The target is a winged helix DNA-binding domain-containing protein from Chloroflexota.

Target sequence: MSELNSVIHQPIRLQIMSLVTSLDGEMHIEFTYLQKILQVTAGNLGAHLRKLEDEGFISIQKTFLSRKPHTYIETTPLGHQAFAEHVAALADILQQTPITKLDESN

Starting nanobody, numbered sequentially along the chain: QLQLVESGGGLVQAGGSLRLSCTASGSYTRIGWFRQGPGKEREFVAYILSRSGSAYYADSVKGRFTISRDNAKNTLYLQMNSLKSEDTAVYYCAAMYWEDGGLYIVWGKGTRVTVSS

Here is the predicted structure of the unmutated complex.
Amino acid sequence: MSELNSVIHQPIRLQIMSLVTSLDGEMHIEFTYLQKILQVTAGNLGAHLRKLEDEGFISIQKTFLSRKPHTYIETTPLGHQAFAEHVAALADILQQTPITKLDESN
Amino acid sequence: QLQLVESGGGLVQAGGSLRLSCTASGSYTRIGWFRQGPGKEREFVAYILSRSGSAYYADSVKGRFTISRDNAKNTLYLQMNSLKSEDTAVYYCAAMYWEDGGLYIVWGKGTRVTVSS
């Protein structure tokens, strides 16, 4: 049964999940890239990412490149499934076919 | 506008197999299948990422369903084996894509699968 996911159903977290799930396997997604695209403060972004990681939907990886810290975000299998189920729930609620914009905050 | 056309639905006996097809008119970042059973909400079945080819499945279909695609024909397939009455549903092809900074999903009209005992 597909229900809205209360952690994903928040404007910034929905955008995070849509980006990281679509780019999984293509590129590593850096924190600074997400911050730039979403136009949020580092503290705000960090809080949202922590909530998604706490649910197991993403994995936050930290490393050093040329003596500088880099933070990458990866989507977990659970995150892919949860996002797909959230989309299904939205489709049922909105009854919008054939096209739905998933990130209304843009 | 991206268009999706499903085919391959029909009546099949429990334990049988069926293959669904979905032809896309354009590009997407992921494409997959959802289904809606009688009196039930639409649920995720499977999807595949367009570039990596990585596939993700709902727990209820793992080991029985296989998603694949033919890039030359821009066609997505769902091979359904060991069908159960619980698999009876309208199956929808869906694709996600980015346009002008927005994330969109587009749905096909659906194809009906009935599994009889």
């Amino acid at each position: 049964m597909s229900e809205l996911n209360s952690v994903i159903h928040q404007p910034i977290r929905l955008q995070i999940m849509s980006l990281v799930t679509s780019l999984d396997g293509e590129m590593h997604i850096e924190f600074t890239y997400l911050q730039k695209i979403l136009q949020v403060t580092a503290g705000n972004l960090g809080a949202h990412l922590r909530k998604l990681e706490d649910e197991g939907f993403i994995s936050i990886q930290k490393t050093f490149l040329s003596r500088k810290p880099h933070t990458y975000i990866e989507t977990t299998p659970l995150g892919h499934q949860a996002f797909a189920e959230h989309v299904a729930a939205l489709a049922d609620i909105l009854q919008q076919t054939p096209i739905t914009k998933l990130d209304e905050s843009n | 506008q991206l268009q999706l056309v499903e085919s391959g639905g029909g009546l099949v006996q429990a334990g049988g197999s069926l293959r669904l097809s979905c032809t896309a008119s354009g590009s997407y970042t992921r494409i997959g299948w959802f289904r809606q059973g009688p009196g039930k909400e639409r649920e995720f079945v499977a999807y595949i990422l367009s570039r990596s080819g990585s596939a993700y499945y709902a727990d209820s279909v793992k080991g029985r369903f296989t998603i694949s695609r033919d890039n030359a024909k821009n066609t997505l397939y769902l091979q359904m084996n060991s069908l159960k009455s619980e698999d009876t549903a309208v199956y929808y092809c869906a694709a996600m894509y980015w346009e002008d900074g927005g994330l969109y999903i587009v749905w096909g009209k659906g194809t009906r699968v009935t599994v009889s005992s």

Every structure here is a computer model, and every effect on binding is predicted from those models rather than measured.

What happens when the binder takes Met96Phe, Trp98Arg and Ile105Leu together? Met96 rests on target Phe83 and Leu102, Trp98 on target Leu19, and Ile105 on target Thr100 and Leu102. Predicted affinity falls, so the starting design remains the parent, the best design so far and the base for the next step. No reliable binding mode emerges, and no single swap can be blamed.

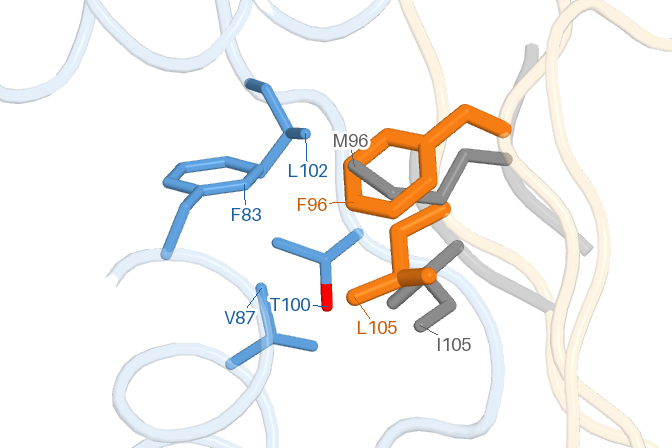
Ile105Leu and Met96Phe near target Phe83, Val87, Thr100 and Leu102, with old side chains gray, new ones orange and target residues blue. These views use one predicted model apiece and draw its polar contacts as dashes; the text follows the consensus of the predictions, so the two can differ.

How do Arg30Gln and Ser54Arg fare? Binder Arg30 hydrogen-bonds to target Thr21 and touches Ser22, while binder Ser54 has no lasting partner. Computed binding goes up, and both swaps are kept. Gln30 retains the Thr21 bond and adds one to the Ser22 backbone, and Arg54 forms a salt bridge with target Asp24. Either new polar contact could explain the gain.

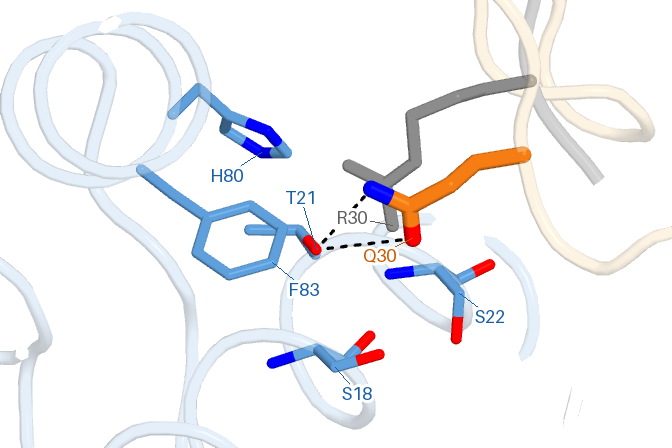
Arg30Gln beside target Ser18, Thr21 and Ser22.

What about Tyr56Arg, replacing a ring that lies against target His80 and hydrogen-bonds to both it and Asp24? Predicted affinity falls sharply, and the swap is dropped. The binder can no longer be placed with confidence. Arginine might seem a natural partner for Asp24, but it probably cannot reproduce the packing of a rigid aromatic ring.

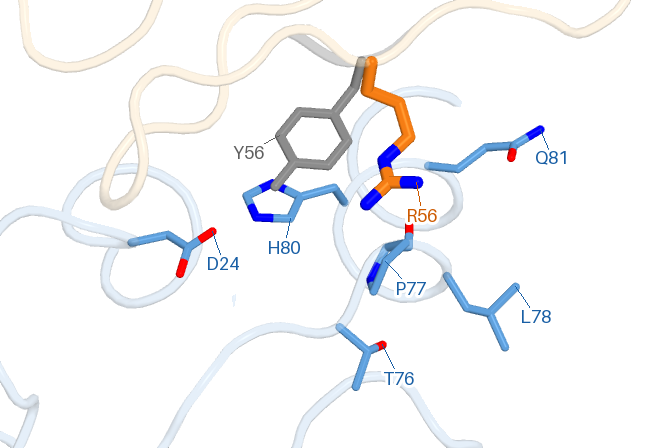
Tyr56Arg, overlaid on the parent's pose, near target Asp24, His80 and Gln81.

Where do Gln30Ser and Leu103Glu lead? Binder Gln30 bonds to target Thr21 and Ser22, and binder Leu103 sits against target Ser18, Leu102 and Asp103. Computed binding goes far down, with no dependable pose, and the parent stays. Putting a negative charge beside Asp103 is a plausible cost, though shortening residue 30 may also matter.

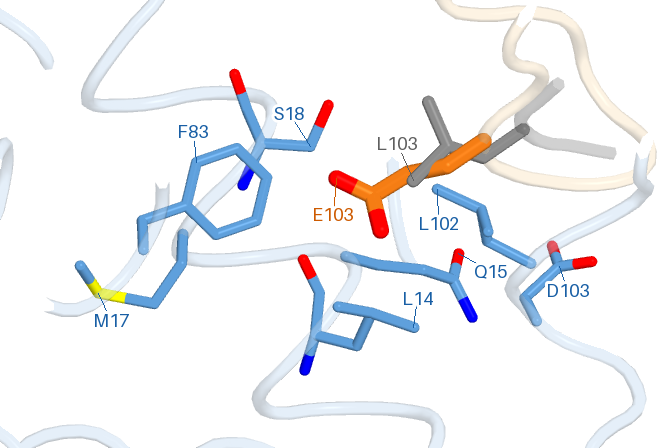
Leu103Glu, overlaid on the parent's pose, among target Ser18, Leu102 and Asp103.

Does Leu49Ile make a difference, given that the leucine touches target Asp24? Predicted affinity holds about level, and Leu49 is retained. The isoleucine leans on target Ser22 instead. Neighboring binder residues gain contacts while Gln30 loses its bond to the target backbone, so the changes may simply cancel.

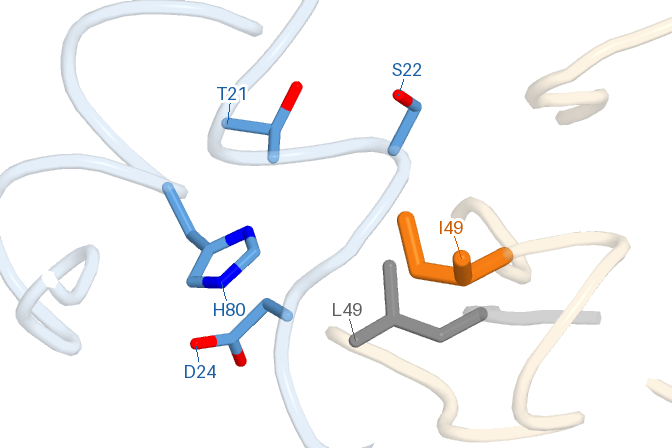
Leu49Ile near target Thr21, Ser22, Asp24 and His80.

What does Tyr47Leu do? The tyrosine hydrogen-bonds to target His80 and rests against it and Ala84. Computed binding goes up, making this the new parent. Leu47 meets target Ala84 and Val87, a nonpolar patch of helix that probably suits a smaller, purely hydrocarbon side chain. The effect spreads: binder Thr29 picks up bonds to target Ser18 and Ser22, while binder Gln30 lets go of target Thr21 and Ser22.

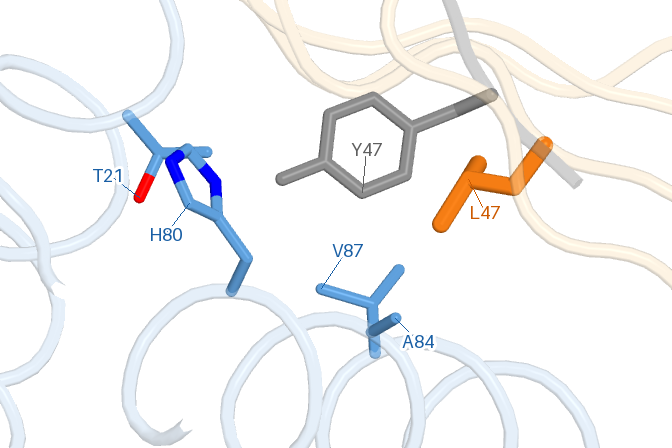
Tyr47Leu beside target His80, Ala84 and Val87.

And Leu47Pro with Ser52Arg? Leu47 covers target Ala84 and Val87, and Ser52 bonds to the backbone of target Asp24. Predicted affinity falls, and neither swap is kept. Pro47 reaches only Ala84, Arg52 bonds to the backbone of target Gly25, and binder Thr29 loses its recent contacts. Uncovering Val87 may be part of the cost, but this step cannot separate the two swaps.

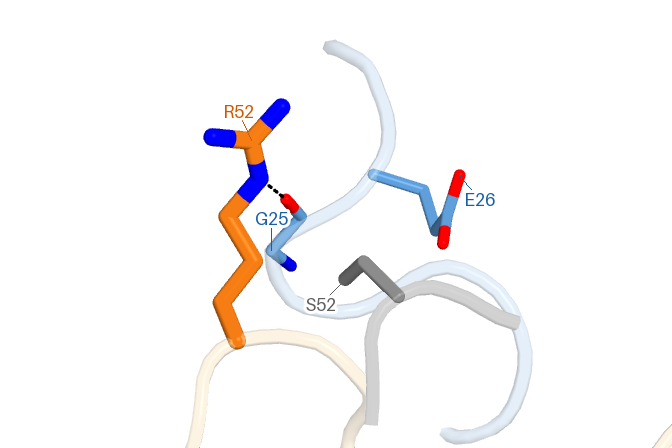
Ser52Arg near target Gly25 and Glu26, with the parent overlaid on the new pose.

How does the binder respond to Thr29Asn and Gln30Val? Both old residues now hydrogen-bond to target Ser18, with Thr29 also contacting target Ser22 and Gln30 target Phe83. Computed binding goes down steeply, leaving no trustworthy pose, and the pair is discarded. Valine's side chain cannot make glutamine's hydrogen bonds, which is one possible cause.

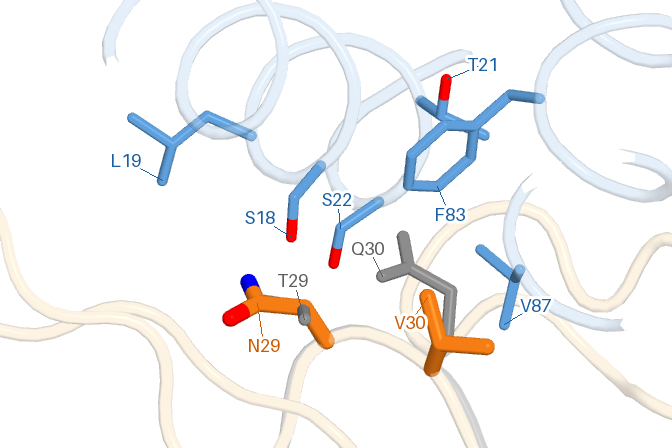
Gln30Val and Thr29Asn, overlaid on the parent's pose, near target Ser18, Ser22 and Phe83.

What comes of combining Leu47Met, Arg51Ser and Tyr104Asp? Leu47 sits on target Ala84 and Val87, Arg51 touches target Glu26 and makes a backbone bond with Ser22, and Tyr104 lies across target Ile99 and Lys101. Predicted affinity falls a long way, and the parent stands. The pose is uncertain, but aspartate would be a poor cover for the nonpolar Ile99, and the other swaps may add to the loss.

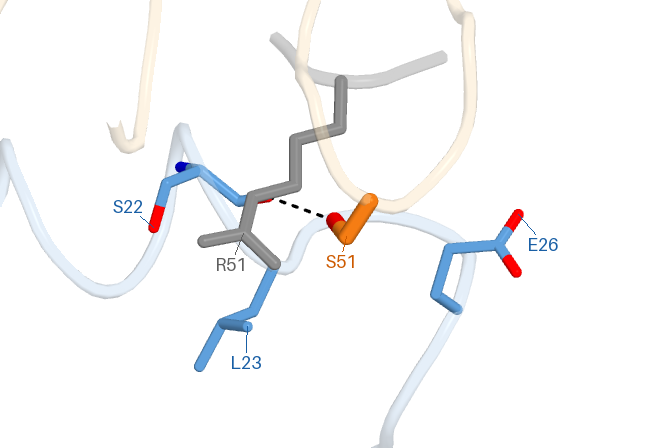
Arg51Ser beside target Ser22, Leu23 and Glu26.

What if the swaps are Gln30Tyr, Arg54Ser and Trp98Arg? Gln30 bonds to target Ser18, Arg54 now bonds to target His80, and Trp98 contacts target Gln15, Leu19 and Leu38. Computed binding goes down heavily, and all three are dropped. With no settled pose, one can only suspect crowding at position 30, a lost bond at 54, or the new charge at 98 landing among leucines.

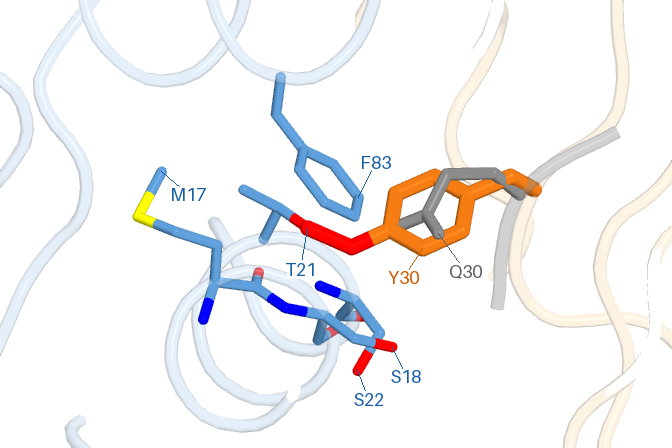
Gln30Tyr near target Ser18, Thr21, Ser22 and Phe83.

How about Tyr28Thr, Thr29Asn and Trp98His? Tyr28 has no stable contact, Thr29 engages target Ser18 and Ser22, and Trp98 spans target Gln15, Leu19 and Leu38. Predicted affinity rises, and all three join the parent. Thr28 just grazes Ser22, Asn29 bonds to Ser18 and touches Ser22, and His98 keeps Leu19. These contacts do not explain the gain. Still, Asn29 is tolerated here, which points to Gln30Val as the likelier problem in the earlier pair.

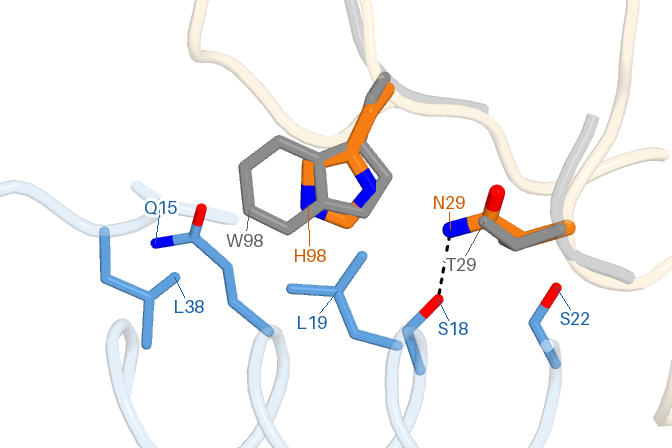
Trp98His and Thr29Asn near target Gln15, Ser18, Leu19 and Ser22.

What follows from Tyr56Gln, Leu103Thr and Ile105Phe? Tyr56 lies along target His80, Gln81 and Ala84, Leu103 nestles among target Leu14, Gln15, Ser18 and Leu102, and Ile105 touches target Ala91 and Leu102. Computed binding goes down by a wide margin, and the parent is unchanged. No clear pose survives, perhaps because positions 56 and 103 both trade packing surface for smaller polar groups.

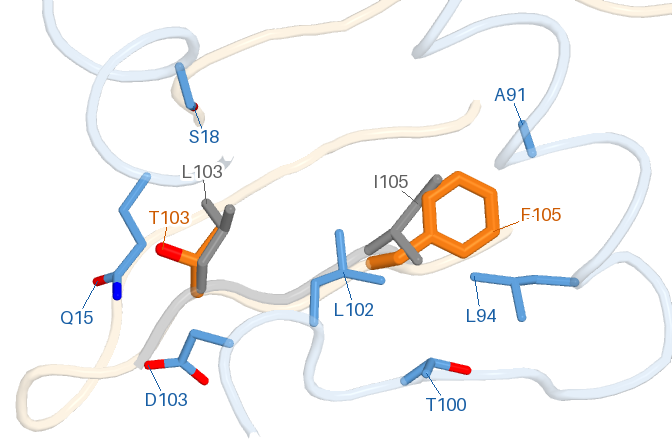
Leu103Thr and Ile105Phe, overlaid on the parent's pose, near target Ser18, Ala91 and Leu102.

What does Arg51His do alone? The arginine rests on target Glu26 and pairs its backbone with that of target Ser22. Predicted affinity falls steeply, the binder's placement becomes doubtful, and the swap is rejected. Lost charge near Glu26 is a tempting explanation, but the parent shows no salt bridge there. Histidine's stiff ring may instead fit poorly against this target loop.

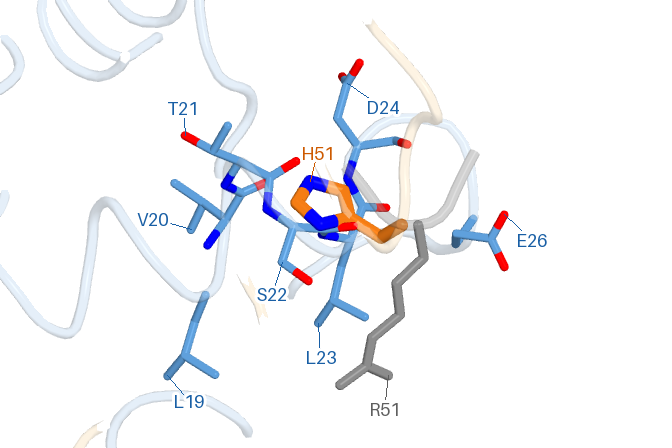
Arg51His, overlaid on the parent's pose, near target Ser22, Leu23 and Glu26.

How does Leu103Phe play out in the hollow lined by target Leu14, Gln15, Ser18 and Leu102? Computed binding goes far down, and the leucine stays. The variant has no convincing pose. Since both side chains are hydrophobic, shape is the likely issue, with a broad, flat ring unable to fit where a branched chain does.

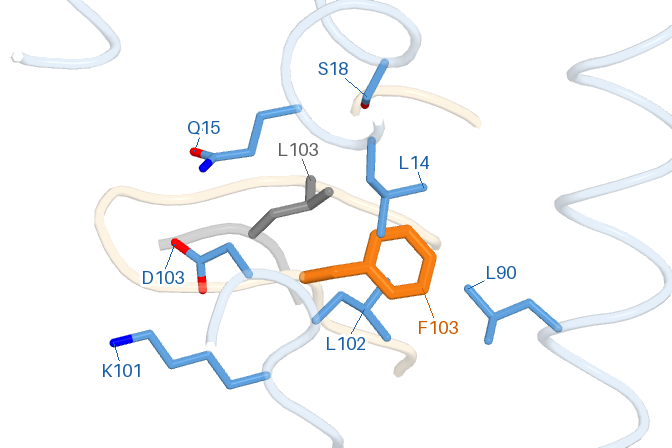
Leu103Phe, overlaid on the parent's pose, among target Leu14, Gln15, Ser18 and Leu102.

What happens with Ser50Met, His98Asp and Leu103Phe together? Ser50 touches target Ser22, His98 touches target Leu19, and Leu103 fills the same hollow. Predicted affinity again falls sharply, with no reliable pose, and nothing is kept. Leu103Phe was enough for a large loss by itself, so this step says little about its companions.

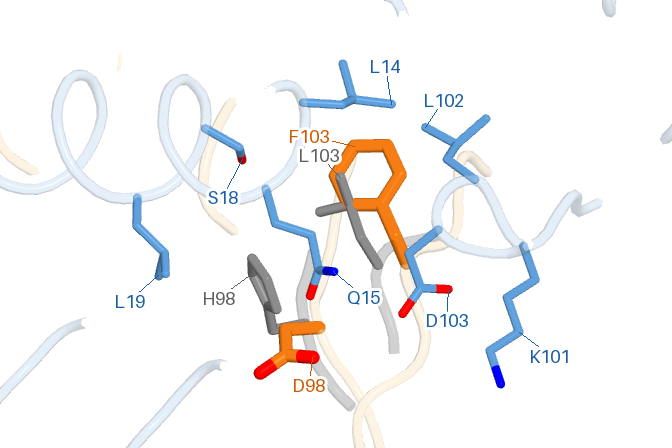
Leu103Phe and His98Asp, overlaid on the parent's pose, near target Gln15, Leu19 and Leu102.

Where do Thr28Tyr, Gln30Phe and Arg54Ser take the design? Thr28 brushes target Ser22, Gln30 bonds to target Ser18 and touches Phe83, and Arg54 bridges to target Asp24 while resting on His80. Computed binding goes down a long way, so the parent remains. The pose is unresolved, but phenylalanine cannot supply a side-chain hydrogen bond to Ser18, nor serine a salt bridge, and either loss could contribute.

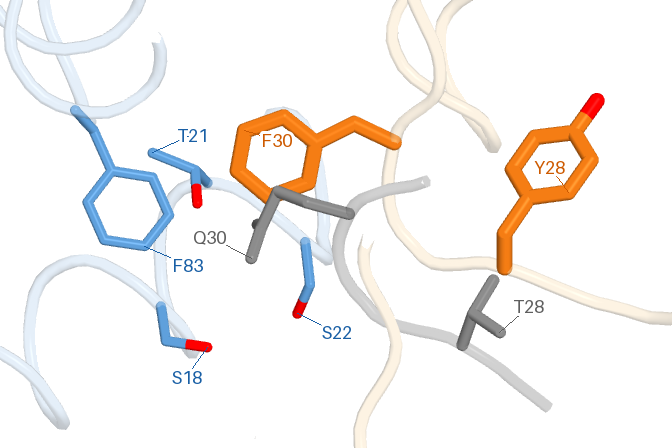
Gln30Phe and Thr28Tyr near target Ser18, Ser22 and Phe83.

What about Tyr104Met with Val106Ile? Both old residues lean on target Ile99, and the tyrosine also reaches target Lys101. Predicted affinity falls heavily, no firm pose is found, and both swaps are dropped. The replacements are still hydrophobic, which suggests that this target strand is particular about shape at one or both positions.

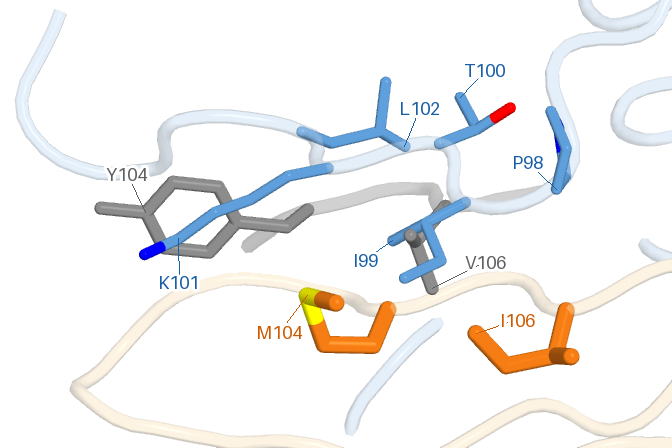
Tyr104Met and Val106Ile along target Ile99, Thr100 and Lys101.

How do Arg54Ser, Met96Phe and His98Tyr turn out? Arg54 contacts target Asp24 and His80, Met96 sits on target Phe83 and Val87, and His98 on target Leu19. Computed binding goes down sharply, and the parent carries on. There is no secure pose to inspect, though crowding by the larger side chains and loss of the contacts at 54 are both candidates.

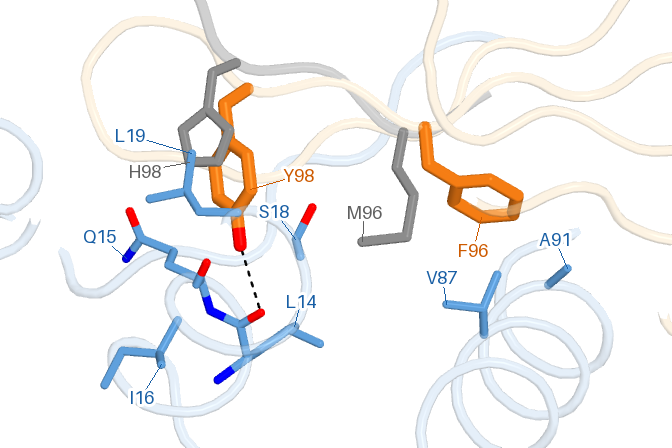
His98Tyr and Met96Phe near target Gln15, Leu19 and Val87.

What is the effect of Arg51Asn, Arg54Asn and Ile105Trp? Arg51 touches target Glu26, Arg54 has its salt bridge to target Asp24, and Ile105 rests on target Ala91 and Leu102. Predicted affinity rises sharply, and all three are kept. Asn51 hydrogen-bonds to Glu26, and Asn54 to target His80. Trp105 preserves the isoleucine's contacts and extends to target Val87 and Leu94, while binder Trp107 gains a bond to the Leu94 backbone. Fuller coverage of the nonpolar helix face and short polar links probably outweigh the lost salt bridge, although no swap can be credited alone.

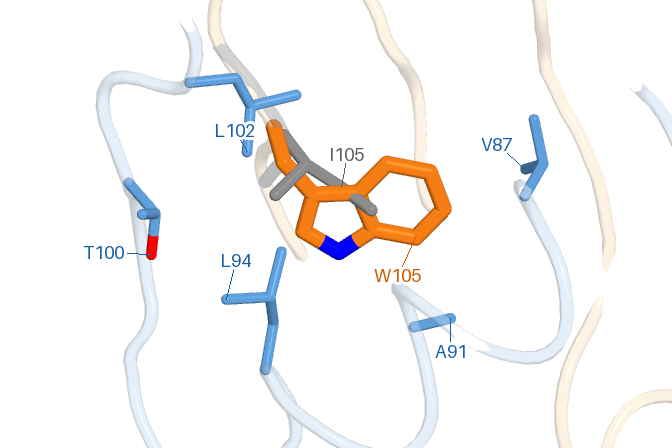
Ile105Trp among target Val87, Ala91, Leu94, Thr100 and Leu102.

That design is the best overall, with predicted affinity far above the start: QLQLVESGGGLVQAGGSLRLSCTASGSTNQIGWFRQGPGKEREFVALILSNSGNAYYADSVKGRFTISRDNAKNTLYLQMNSLKSEDTAVYYCAAMYHEDGGLYWVWGKGTRVTVSS

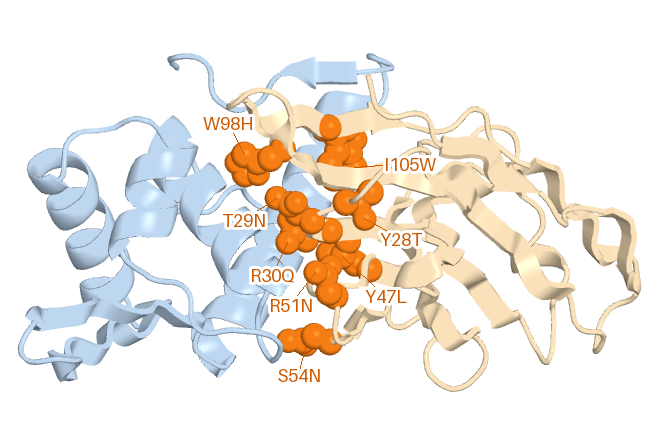
The final complex, with the target pale blue, the binder pale orange and side chains that differ from the start as orange spheres.

The predictions favor a binder that pairs its backbone with the target's Pro98 to Leu102 stretch, through binder positions 103, 105 and 107, while covering the neighboring helices with well-fitted hydrophobic groups. Position 103 prefers leucine, Trp105 reaches target Val87, Ala91 and Leu94, and Tyr104 and Val106 cover target Ile99. On target Ala84 and Val87, leucine at binder position 47 is favored over tyrosine, the only gain traced to a single swap. Nearby, binder Tyr56 supplies a ring against target His80.

Around that core, the models favor mostly neutral hydrogen-bonding side chains: Asn29 and Gln30 for target Ser18, Asn51 for target Glu26, Asn54 for target His80, and His98 for target Gln15. The clearest things to avoid are arginine at binder position 56, histidine at 51 and phenylalanine at 103, each of which sharply lowers predicted affinity alone. Combined swaps argue more tentatively against charged residues at 98, polar ones at 103, and replacing Gln30 or Tyr104.